# Designing a minibinder against an ArsR family regulator

The target is an ArsR family transcriptional regulator from Parvarchaeum.

Target sequence: MKNVTSLFFEAFSNKNRFEILMQLRNKELCAGELQQKLKIEQTNLSHDLKCLLNCRFISVRKDGRKRIYRINNETKELVDEVANHIKNYEVYLKKCGILKEEQNGRI

Starting binder sequence: QSLRELVDLFLDPNVSPEEKEKIAEEIIRKIEEILENGEDDEEDKKLIRRAIVEVVAYKIFEQILLSQ

Structure prediction before any mutation:
Amino acid sequence: MKNVTSLFFEAFSNKNRFEILMQLRNKELCAGELQQKLKIEQTNLSHDLKCLLNCRFISVRKDGRKRIYRINNETKELVDEVANHIKNYEVYLKKCGILKEEQNGRI
Amino acid sequence: QSLRELVDLFLDPNVSPEEKEKIAEEIIRKIEEILENGEDDEEDKKLIRRAIVEVVAYKIFEQILLSQ
């Protein structure tokens, strides 16, 4: 059985799950809205939402026939810190040419 | 081999991606050790949170690079 720390890192350190958390950071969304915004296959999205629910990173409520997801308050601050850190890496990589911008070819 | 030393090594810009991955594993193990010992020091709690953010951000960033 894995300990709690390893399970936390495994669940939280996934690109698709992190992107779901980012969409839910400031707004409640249903699965259809998440799929449209993220272009994730429905089966993968359902799996990731179940994982995030089981880890208590998000909550769900029913609104009529729809399931509405929201990020839990305890998770939101951590997501914001991680997102800010990733943004700094992205800026660094653009300066180093790893994530290329299309303005280079045309002087 | 303290958590602080591991975090400092992880943040060193001269450390290769392969070395960062190994250091991240040691950071996770060190956090587990600290939590098992019932650490209440506020400075340790802040360091653990910083270490979590650094390791998680790196692992997600690595996946972004692979998707390029």

All structures and binding changes here are computer predictions, not measurements.

## Round 1

Do the binder edits Lys59→Ala and Phe61→Ile weaken binding?

Result: No, predicted binding is about unchanged. In helix 3, Ala59 only grazes target Ser13, which lysine packs against. Ile61 keeps target Tyr89 and trades Leu93 for Ile86, so one hydrophobic contact may replace another. The starting design remains the parent sequence, the best so far.

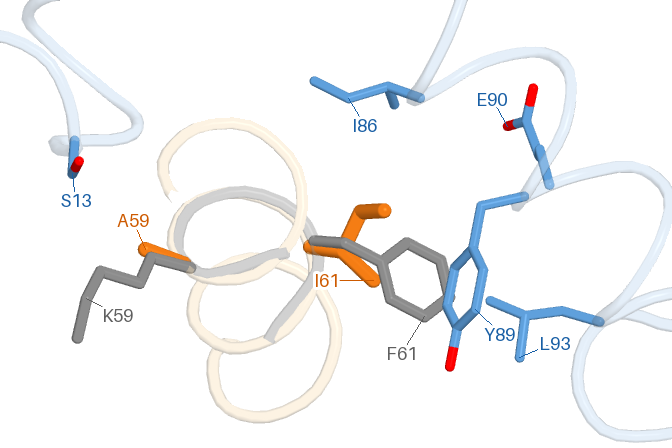
Lys59→Ala and Phe61→Ile near target Ser13, Ile86, Tyr89 and Leu93, with old side chains gray, new ones orange and target residues blue. Dashes in these pictures mark polar contacts in a single prediction; the discussion ignores those that don't recur across predictions.

## Round 2

Is Leu35→Ala bad news for binding?

Result: No, the prediction is neutral. This helix 2 leucine only brushes target Thr5, and alanine makes no lasting contact, so there seems little to lose. Leu35 stays.

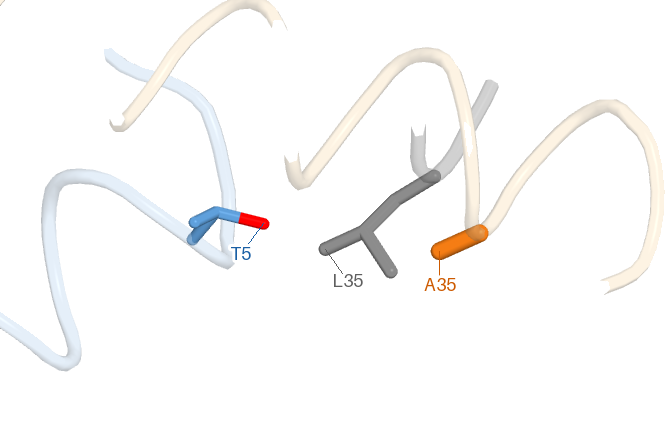
Leu35→Ala beside target Thr5.

## Round 3

Do Arg49→Tyr, Ala57→Gly and Gln63→Tyr together gain affinity?

Result: No, predicted affinity falls sharply, and the binder cannot be placed reliably. In the parent sequence, these helix 3 residues supply salt bridges to target Glu77 and Glu81 (Arg49), packing against target His85 (Ala57) and hydrogen bonds to the target backbone (Gln63). Any of the edits could be responsible, and none is kept.

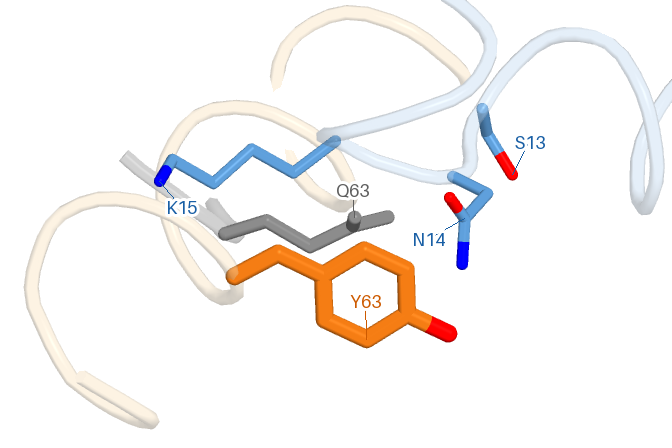
Gln63→Tyr near target Ser13, Asn14 and Lys15.

## Round 4

Is binding diminished in the Arg49→Trp variant?

Result: No, it is predicted to hold steady. The salt bridges go, but tryptophan lies against target Glu77, Leu78 and Glu81 and hydrogen-bonds to Glu81. These contacts may make up for the lost charge. The parent sequence keeps Arg49.

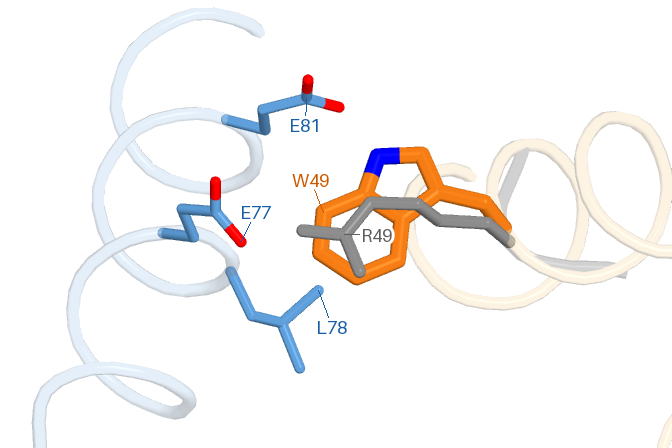
Arg49→Trp beside target Glu77, Leu78 and Glu81.

## Round 5

Is the variant with Glu5→Gln and Glu32→Gln better, worse or tied?

Result: Better, by prediction. Binder position 5, in helix 1, has no stable target contact either way. In helix 2, Gln32 gives up glutamate's hydrogen bond to target Asn3 but bonds to target Thr5, including its backbone. An amide can both donate and accept hydrogen bonds, which may help, though neither edit is tested alone. Both enter the parent sequence.

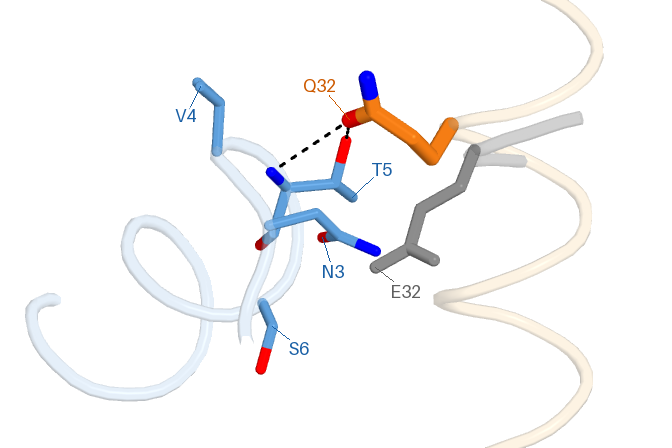
Glu32→Gln beside target Asn3, Val4, Thr5 and Ser6.

## Round 6

Does Gln63→Tyr alone make a weaker binder?

Result: Yes, far weaker in the prediction, with no dependable binding arrangement. Gln63 hydrogen-bonds to the backbone of target Ser13 and Lys15, a pairing that a bulky ring probably cannot reproduce. This edit could by itself account for round 3. Gln63 stays.

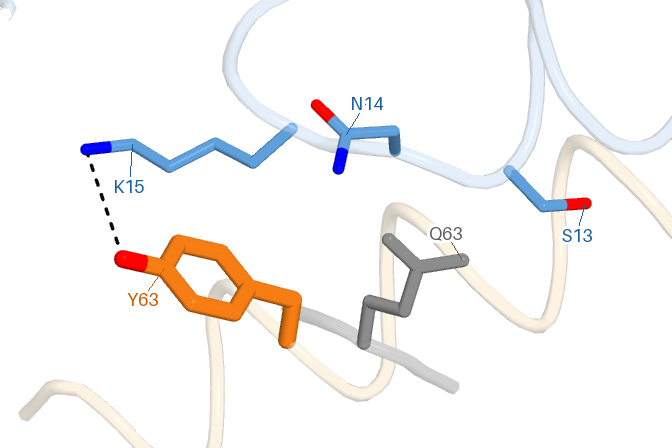
Gln63→Tyr against target Ser13, Asn14 and Lys15.

## Round 7

Is Glu54→Ala bad news for binding?

Result: No, good news: predicted binding rises. Glu54, in helix 3, packs against and hydrogen-bonds to target His85, while alanine just skims His85 and Tyr89. Contacts do not explain the gain; perhaps partly burying the charge costs more than the bond repays. Ala54 joins the parent sequence.

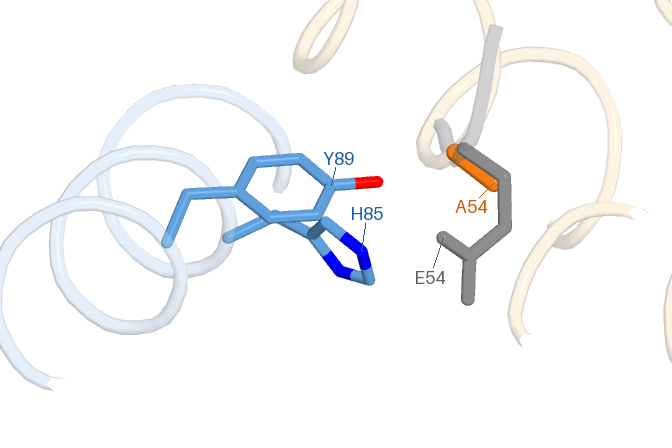
Glu54→Ala near target His85 and Tyr89.

## Round 8

Is Arg49→Leu a gain-of-affinity edit?

Result: No, it reduces predicted affinity. Leucine loses the salt bridges to target Glu77 and Glu81 and hardly reaches Leu78. Since tryptophan is tolerated, the position seems to need reach and a hydrogen-bond donor more than charge itself. Arg49 stays.

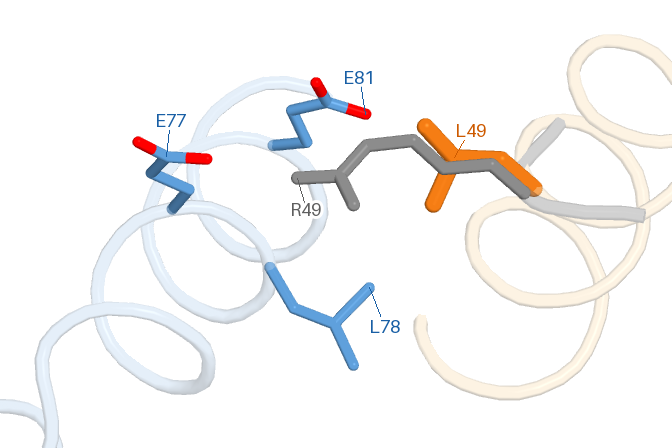
Arg49→Leu near target Glu77, Leu78 and Glu81.

## Round 9

Is binding diminished by Val55→Met, Ala57→Asp and Phe61→Trp together?

Result: Yes, predicted binding is greatly diminished, and the binder's placement becomes uncertain. In the parent sequence, Val55 rests on target Phe9, Ala57 on target His85, and Phe61 on target Tyr89, Glu90 and Leu93. Every edit adds bulk to helix 3 and aspartate adds charge, so crowding or charge burial is plausible. The cause is not isolated, and all are dropped.

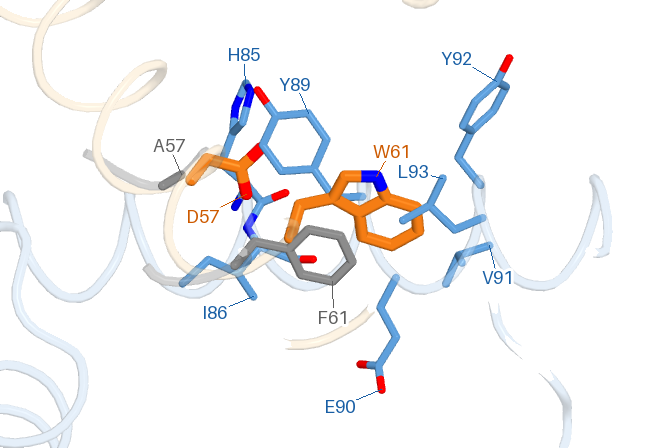
Ala57→Asp and Phe61→Trp, laid onto the parent sequence's pose, near target His85, Ile86, Tyr89 and Leu93.

## Round 10

How should the Gln63→Met variant be tagged: better, worse or tie?

Result: Much worse, as modelled. Methionine is close to glutamine in size and packs against target Ser13, Asn14 and Lys15, but both backbone hydrogen bonds vanish. Binder Ile28 also leaves target Thr5. Together with the tyrosine variant, this suggests that the amide matters more than filling the space. Gln63 stays.

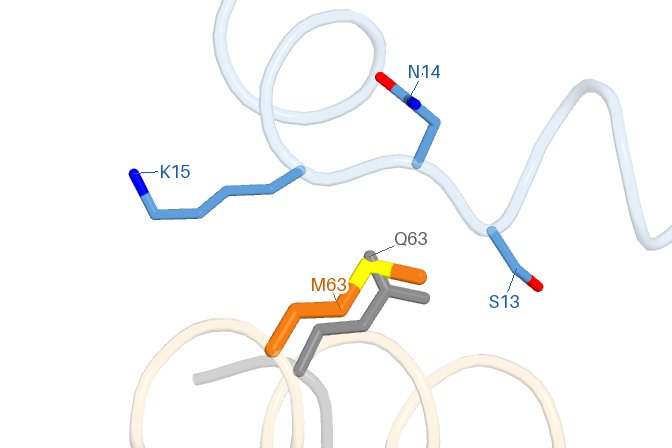
Gln63→Met beside target Ser13, Asn14 and Lys15.

## Round 11

Do Leu11→Glu, Asp40→Pro and Ile52→Thr make a weaker binder?

Result: No, a stronger one is predicted. Position 11, in helix 1, remains at the fringe of target His85, and loop position 40 stays clear of the target. Thr52, in helix 3, keeps isoleucine's contacts with target Phe8 and Phe9. Binder Gln32 shifts its hydrogen bonding from target Thr5 to Asn3. Nothing here clearly explains the gain or singles out an edit. All three enter the parent sequence.

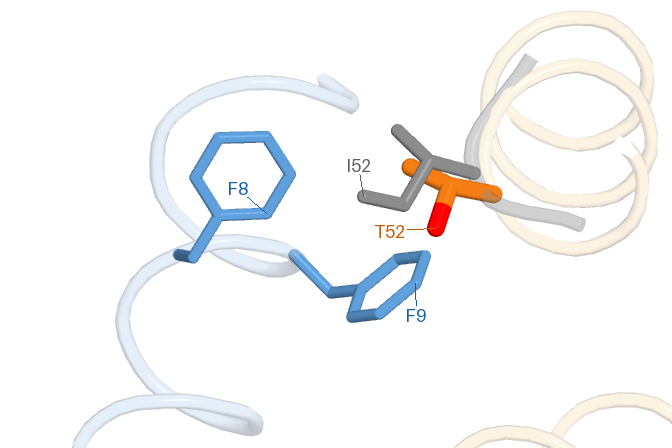
Ile52→Thr beside target Phe8 and Phe9.

## Round 12

Does Leu35→Phe spell trouble for binding?

Result: No, predicted binding stays about level. Like leucine, phenylalanine only grazes target Thr5. With alanine also neutral, this position appears too peripheral for size to matter. Leu35 stays.

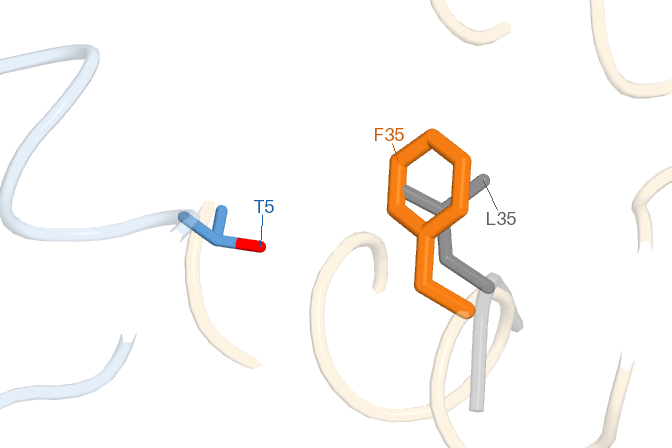
Leu35→Phe near target Thr5.

## Round 13

Do Ile31→Leu and Ala54→His raise affinity?

Result: No, predicted affinity drops steeply. Leu31, in helix 2, keeps target Phe9 but loses Thr5, while His54 restores packing against target His85. The hydrogen bond to target Asn3 passes from binder Gln32 to Glu36. Bulk at 54 may be unwelcome, as round 7 suggests, but the changed branching at 31 could also be responsible. Neither edit is kept.

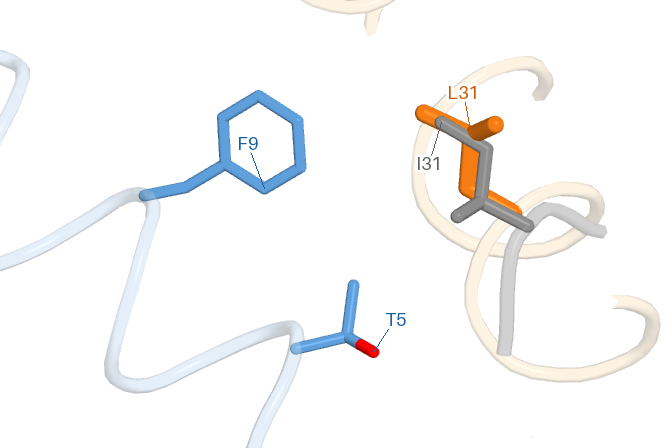
Ile31→Leu beside target Thr5 and Phe9.

## Round 14

Is binding diminished in the Tyr58→Phe variant?

Result: No, it is essentially undiminished in the prediction. Removing the hydroxyl from this helix 3 residue loosens its contact with target Tyr89, which apparently contributes little. Tyr58 stays.

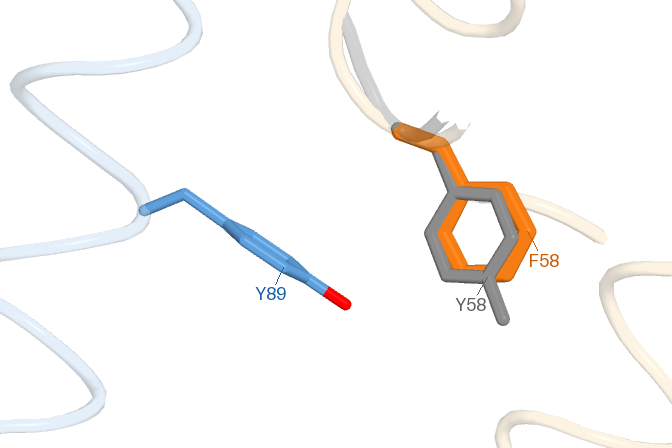
Tyr58→Phe near target Tyr89.

## Round 15

Does Val53→Met rate as better, worse or a tie?

Result: Far worse, by prediction. Val53, in helix 3, nestles among target Glu81, Val82 and His85. Methionine keeps Glu81 and reaches Leu78 but loses Val82 and His85, and binder Ile31 and Arg49 each lose a contact too. The longer side chain probably does not fit valine's niche. Val53 stays.

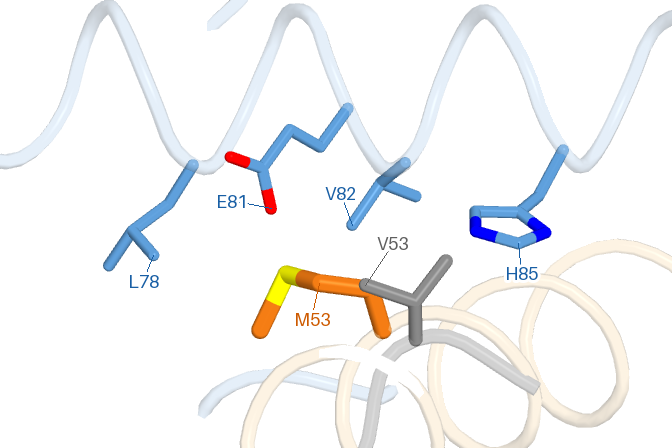
Val53→Met among target Leu78, Glu81, Val82 and His85.

## Round 16

Does Val56→Leu make a weaker binder?

Result: No, a stronger one is expected. This helix 3 leucine keeps valine's contacts with target Phe9, Phe12 and Val82 and adds Ser13 and Leu78. Binder Ile28 gains target Thr5 and Ser6, and binder Ile60 gains target Phe12, although binder Thr52 loses target Phe8. The extra carbon likely fills spare room in a hydrophobic pocket. Leu56 is kept.

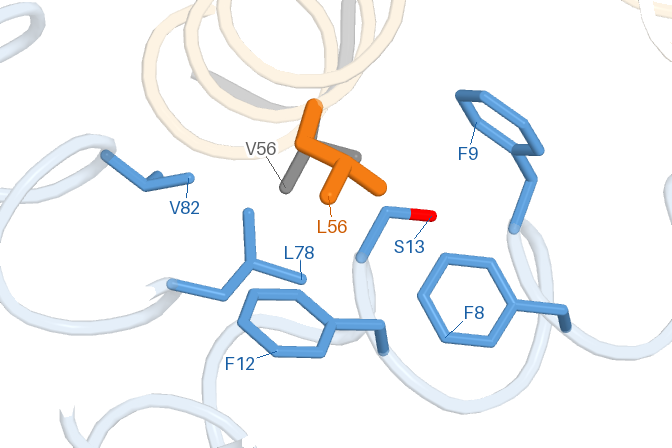
Val56→Leu among target Phe8, Phe9, Phe12, Ser13, Leu78 and Val82.

## What this target wants from a binder

The best design carries Glu5→Gln, Leu11→Glu, Glu32→Gln, Asp40→Pro, Ile52→Thr, Glu54→Ala and Val56→Leu. It is confidently modelled and predicted to bind far better than the start.

Final binder sequence: QSLRQLVDLFEDPNVSPEEKEKIAEEIIRKIQEILENGEPDEEDKKLIRRATVAVLAYKIFEQILLSQ

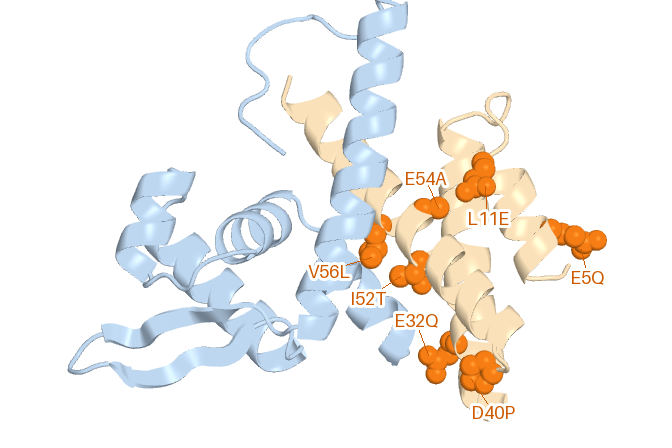
The final complex, with the target pale blue, the binder pale orange and side chains that differ from the start as orange spheres.

The predictions favor a closely fitted hydrophobic core, carried mostly by binder helix 3. Leu56 and Ile60 cover the patch around target Phe12, while Ile28, Ile31, Thr52 and Val55 join Leu56 around target Phe9. Phe61 extends the packing to target Tyr89 and Leu93. Size matters position by position: leucine beats valine at 56, but valine far outperforms methionine at 53. Beside target His85, the favored design has alanine at both 54 and 57, although 57 is never varied alone.

Around that core, the predictions favor glutamine at binder position 63 for the backbone of target Ser13 and Lys15, and a long hydrogen-bond donor at 49 for target Glu81. Gln32 supplies an amide near target Asn3 and Thr5, though its own contribution is not isolated. Binder positions 35 and 58 tolerate the edits tried.

The predictions argue against tyrosine or methionine at binder position 63, methionine at 53, leucine at 49 and glutamate at 54, and against enlarging several closely packed side chains at once.